Nanobody mutants against a DUF6915 domain-containing protein

The target is a DUF6915 domain-containing protein.

Target sequence: MAHPYHHAERSVRLFGGEVDDYLAIHDWFDESKAHLADFRHRALRHHTEGIFLCEALFGKTLTNSDGKTIPVRFVGEQHVKDDLGWIPTVKDWLQHLQPQPWMGRTPFKPHQEQTADRASVAN

Starting nanobody: QVQLVESGGGLVQAGGSLRLSCAASGFTDSIPRSGWYRQAPGKQRELVAAIDRNGITSYADFVEGRFTISRGNAKNTVYLQMNSLSVEDTAVYYCATLINLSSGNVRLYWGQGTQVTVSS

Every gain, loss or lack of change described here is computed rather than measured, as are the structures.

1. The first mutation is binder Ala50 to Arg, in CDR2 (numbering is sequential along each chain). The alanine only grazes target Glu31. This mutant ranks worse than the start, which is kept. It has no reliable modelled pose, so the cause is uncertain, but arginine may be too bulky here despite the acid nearby.

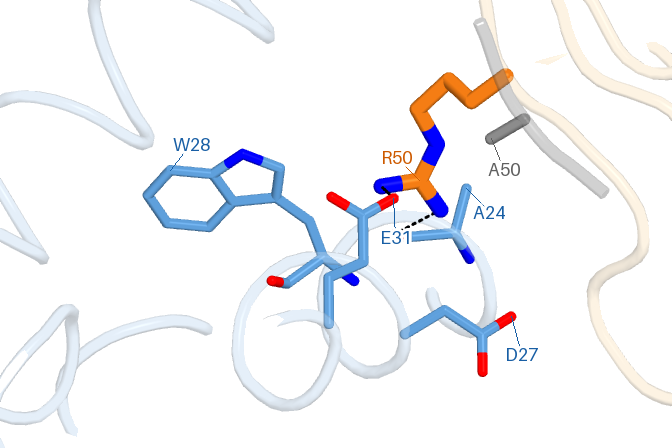
Binder Ala50 to Arg, with the old side chain gray, the new one orange, and target Asp27, Trp28 and Glu31 blue. Each close-up shows one of several predicted models, with close polar atoms joined by dashes; some don't hold up in repeat predictions, and the text doesn't count them.

2. Binder Arg33 to Asn changes a CDR1 residue that lies against target Trp28 and forms a salt bridge with Glu31. Predicted binding is greatly reduced, and Arg33 stays. The complex cannot be placed with confidence; asparagine probably lacks the reach to replace those contacts.

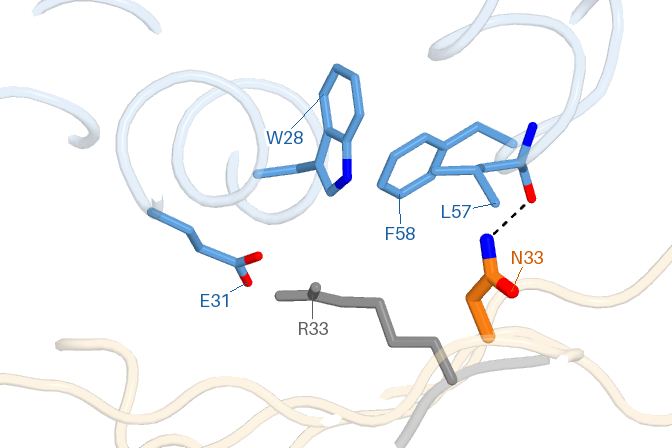
Binder Arg33 to Asn, near target Trp28 and Glu31.

3. In CDR3, binder Leu108 to Phe replaces a side chain resting on target Ala24. Predicted affinity rises sharply, making this the best design so far. The ring contacts target Asp21, Ala24, Ile25 and Phe58, and seems to fill a largely hydrophobic patch between helices better than leucine. It may also settle the loop, since binder Gly104 gains backbone hydrogen bonds with target Lys60 and Thr61, and binder Asn105 bonds to that same threonine.

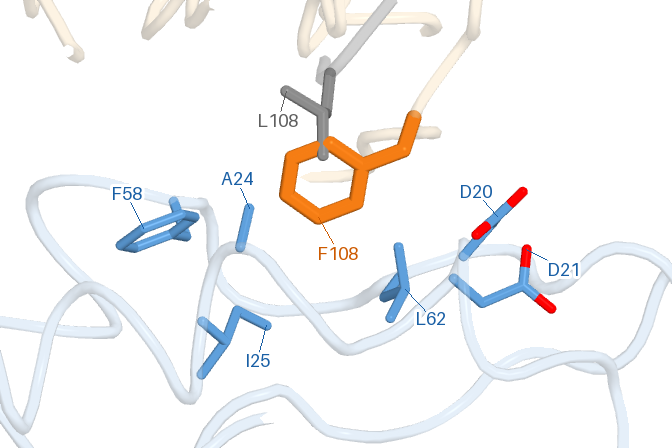
Binder Leu108 to Phe, among target Asp21, Ala24, Ile25 and Phe58.

4. With Phe108 carried forward, binder Gly104 to Asp alters the CDR3 residue that pairs with the backbone of target Lys60 and Thr61. Predicted binding is essentially unchanged, so glycine stays. Aspartate keeps the pairing, touches target Lys60 and adds a hydrogen bond to Thr61 involving the backbone. The main chain probably matters more here than the side chain.

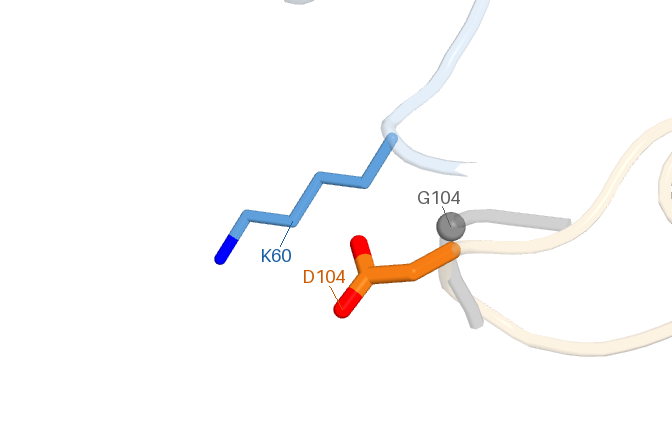
Binder Gly104 to Asp, beside target Lys60.

5. Binder Arg33 to Val replaces the arginine that, in the best design so far, bridges to target Glu31 and leans on Phe58. The mutant ranks far worse and is dropped. No trustworthy pose emerges, but a short, branched side chain is unlikely to span both partners.

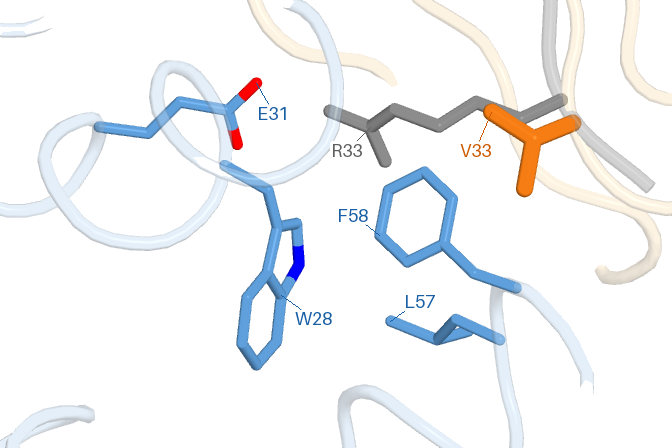
Binder Arg33 to Val, with target Trp28, Glu31 and Phe58.

6. Binder Leu98 to Tyr changes a CDR3 residue in contact with target Phe58. Predicted affinity falls steeply, and leucine is retained. Tyrosine still meets target Phe58 and also reaches Ala24, so the contacts alone do not explain the loss. Its large ring may crowd the other binder residues on this patch.

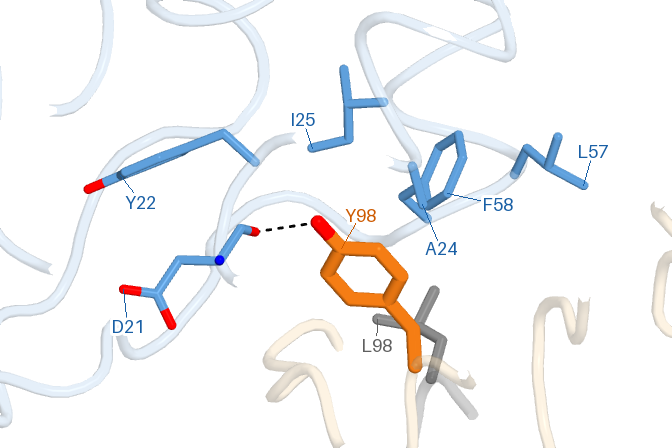
Binder Leu98 to Tyr, near target Ala24, Ile25 and Phe58.

7. Binder Leu98 to Asp puts an acid at the same contact with target Phe58. It is predicted to bind far worse and is not kept. The binding geometry is uncertain, though burying a charge against an aromatic ring would be expected to cost a good deal.

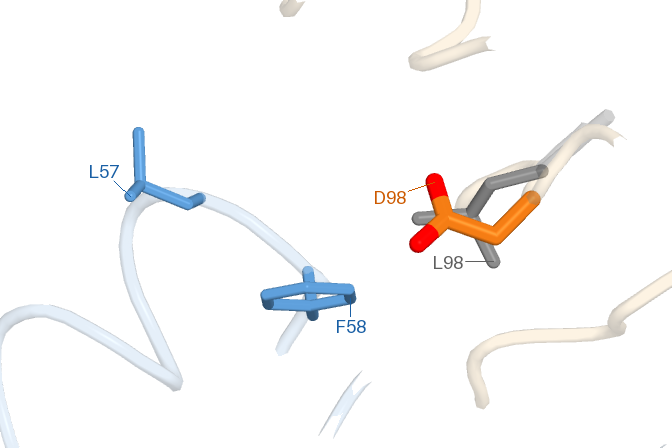
Binder Leu98 to Asp, laid onto the earlier design's pose, with target Leu57 and Phe58.

8. This mutant combines binder Ala50 to Arg with Val106 to Asp. Ala50 skims target Glu31, while Val106, in CDR3, sits against target Phe58 and Leu62 and pairs with the backbone of Thr61 and Thr63. The combination ranks far worse and is set aside, with no dependable pose. Arg50 was already unfavorable in the starting design, and a charge on the hydrophobic patch plausibly adds to that, but its share is not isolated.

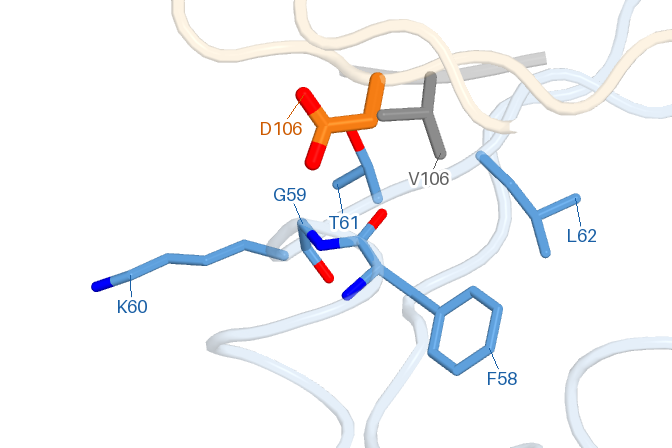
Binder Val106 to Asp, beside target Phe58, Thr61 and Leu62.

9. Binder Ser58 to His comes with Phe108 to Tyr. The CDR2 serine touches and hydrogen bonds to target Glu31, and the phenylalanine contacts target Asp21, Ala24, Ile25 and Phe58. Predicted binding is much reduced, so neither is adopted. The model cannot settle on a complex. Histidine might disrupt the serine's bond, or the tyrosine hydroxyl might be buried without a partner.

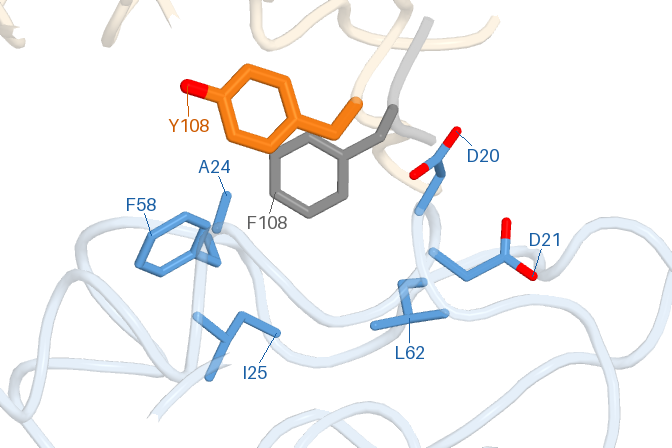
Binder Phe108 to Tyr, among target Ala24, Ile25 and Phe58.

10. Binder Arg33 to Ile is paired with Phe108 to Trp. Both old residues touch target Phe58, with the arginine also bridging to Glu31 and the ring covering Asp21, Ala24 and Ile25. This mutant ranks far worse and is discarded. It yields no convincing pose. Isoleucine resembles the valine tried earlier and could account for the loss, so tryptophan cannot be judged separately.

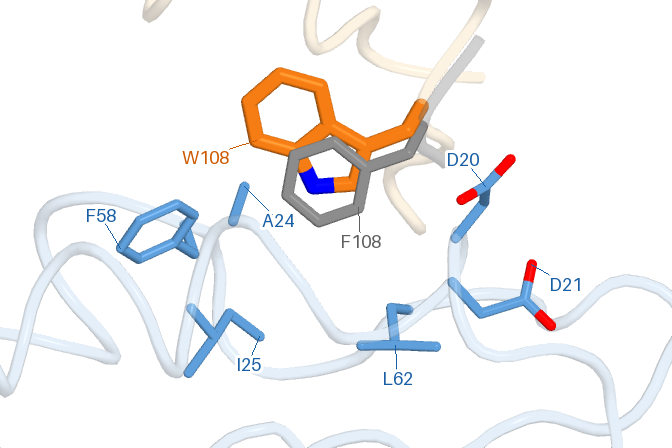
Binder Phe108 to Trp, with target Ala24, Ile25, Phe58 and Leu62.

11. Next are binder Tyr59 to Leu and Asn105 to Asp. The CDR2 tyrosine brushes target Ala34, and the CDR3 asparagine hydrogen bonds to target Thr61 and Thr63. Predicted affinity falls a long way, leaving the best design so far in place. Leucine makes the same faint contact, while aspartate keeps the bonds, adds one to target Thr69 and lies against Thr61 and Leu62. However, binder Gly104 loses its backbone pairing with target Lys60 and Thr61. That loss may outweigh the additions, though neither mutation is tested alone.

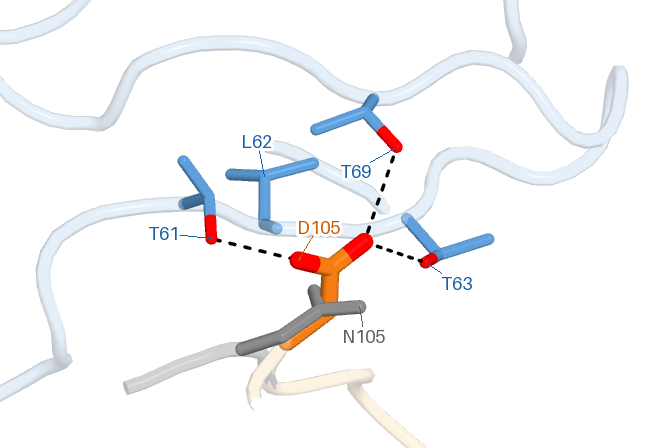
Binder Asn105 to Asp, near target Thr61, Leu62, Thr63 and Thr69.

12. Binder Arg33 to Tyr exchanges the residue that bridges to target Glu31 and touches Phe58. The mutant is predicted to bind better and becomes the best design so far. Tyrosine contacts target Ala24 and Phe58. In CDR2, binder Asp52 now meets target Leu57, and binder Arg53 hydrogen bonds to that leucine's backbone. The ring's fit and these added contacts apparently more than repay the lost salt bridge.

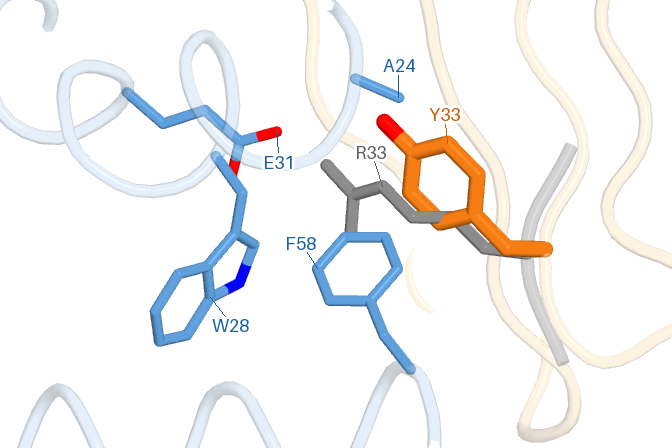
Binder Arg33 to Tyr, with target Ala24, Trp28, Glu31 and Phe58.

13. Binder Tyr33 to Leu replaces the ring lying on target Ala24 and Phe58. Predicted binding is strongly reduced, so tyrosine stays. Leucine reaches only target Phe58, and binder Asp52 and Arg53 lose their contacts with target Leu57. Hydrophobicity without enough reach appears insufficient.

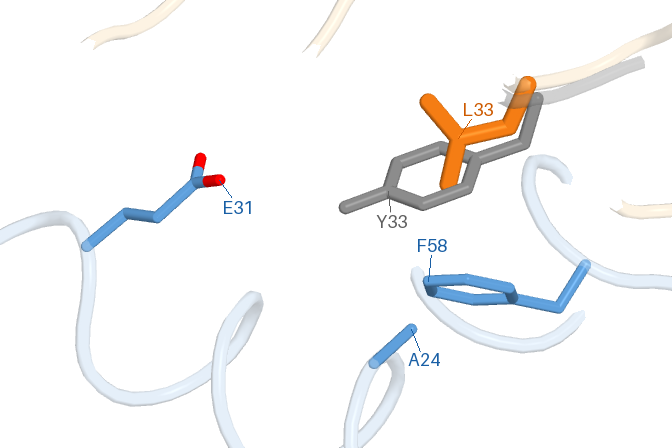
Binder Tyr33 to Leu, near target Ala24, Glu31 and Phe58.

14. Binder Tyr33 to Phe is combined with Gly104 to His. The tyrosine touches target Ala24 and Phe58, and the glycine pairs with the backbone of target Lys60 and Thr61. This one ranks worse and is not carried forward. Those contacts all persist, and histidine also rests on target Lys60, but binder Asp52 leaves target Leu57. Either the missing hydroxyl or the added histidine could be responsible.

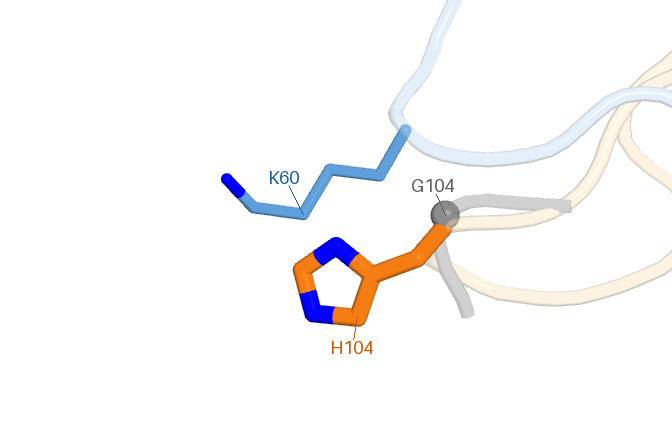
Binder Gly104 to His, beside target Lys60.

15. Binder Gly104 to Asp is now made alongside Tyr33, with the glycine again bonded to the backbone of target Lys60 and Thr61. It ranks about the same, and the best design so far stands. As before, aspartate preserves the pairing, and its extra contacts with those residues seem to add little.

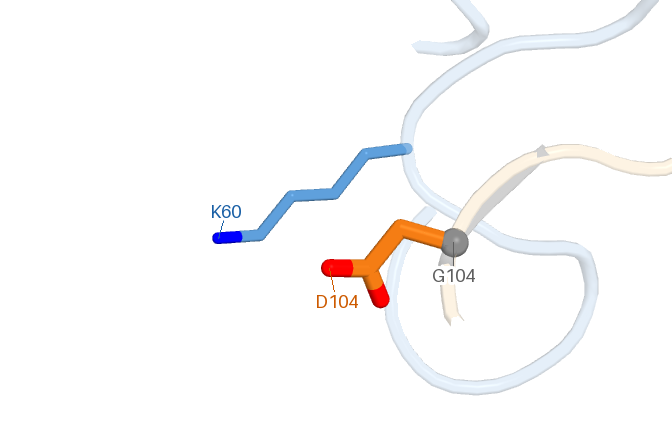
Binder Gly104 to Asp, with target Lys60.

16. Binder Leu98 to Ala is made together with Gly104 to Asp. The leucine touches target Phe58, and the glycine pairs with target Lys60 and Thr61. Predicted binding is improved, and both mutations are kept. Alanine still contacts target Phe58, and aspartate behaves as before. Binder Tyr33 gains contact with target Trp28 and a hydrogen bond to Glu31, and binder Pro32 meets target Leu57, although binder Leu101 loses target Thr63. Since Asp104 alone is neutral, Ala98 probably drives the gain, perhaps by making room for Tyr33, though it may need the aspartate to do so.

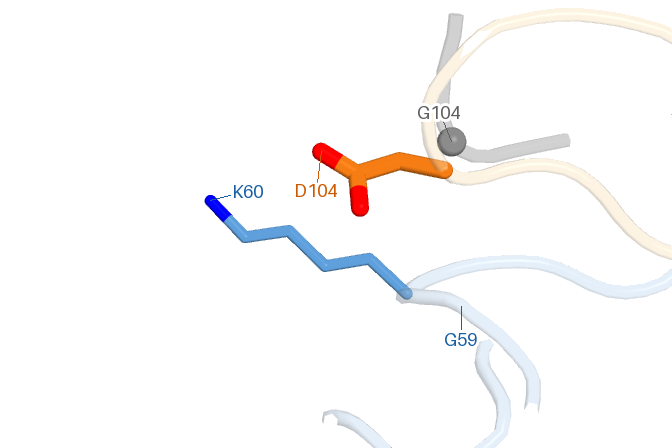
Binder Gly104 to Asp, next to target Gly59 and Lys60.

Mutant 16 is the best overall. It carries Arg33 to Tyr, Leu98 to Ala, Gly104 to Asp and Leu108 to Phe, ranks far better than the start, and has a confidently predicted interface.

Final nanobody: QVQLVESGGGLVQAGGSLRLSCAASGFTDSIPYSGWYRQAPGKQRELVAAIDRNGITSYADFVEGRFTISRGNAKNTVYLQMNSLSVEDTAVYYCATAINLSSDNVRFYWGQGTQVTVSS

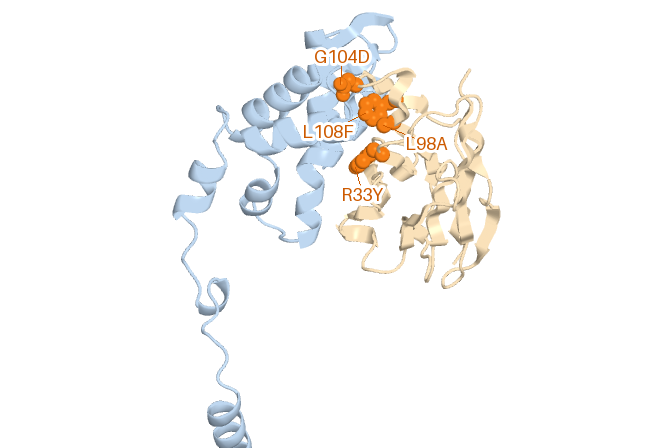
The whole final complex, with the target pale blue, the binder pale orange and the side chains that differ from the start as orange spheres.

The predictions favor a binder that covers the hydrophobic patch around target Ala24, Ile25, Phe58 and Leu62 without crowding it. On the binder, that means phenylalanine at 108, a small nonpolar residue at 98 and probably a hydrophobic one such as valine at 106. Position 33 does best with a long side chain ending in a polar group, especially tyrosine, which can lie on target Trp28 and Phe58 while bonding to Glu31.

Around that core, the favored designs keep the backbone of binder residues 104 and 106 paired with target Lys60, Thr61 and Thr63, with either glycine or aspartate at 104. In the final model, binder Ser58 bonds to target Glu31, while framework Tyr37 engages target Asp27, and framework Arg45 and Trp110 engage target Asp20, although these framework positions are never varied. The predictions argue against shorter side chains at binder position 33, tyrosine or aspartate at 98, arginine at 50 and, more tentatively, changes that disturb the CDR3 backbone pairing.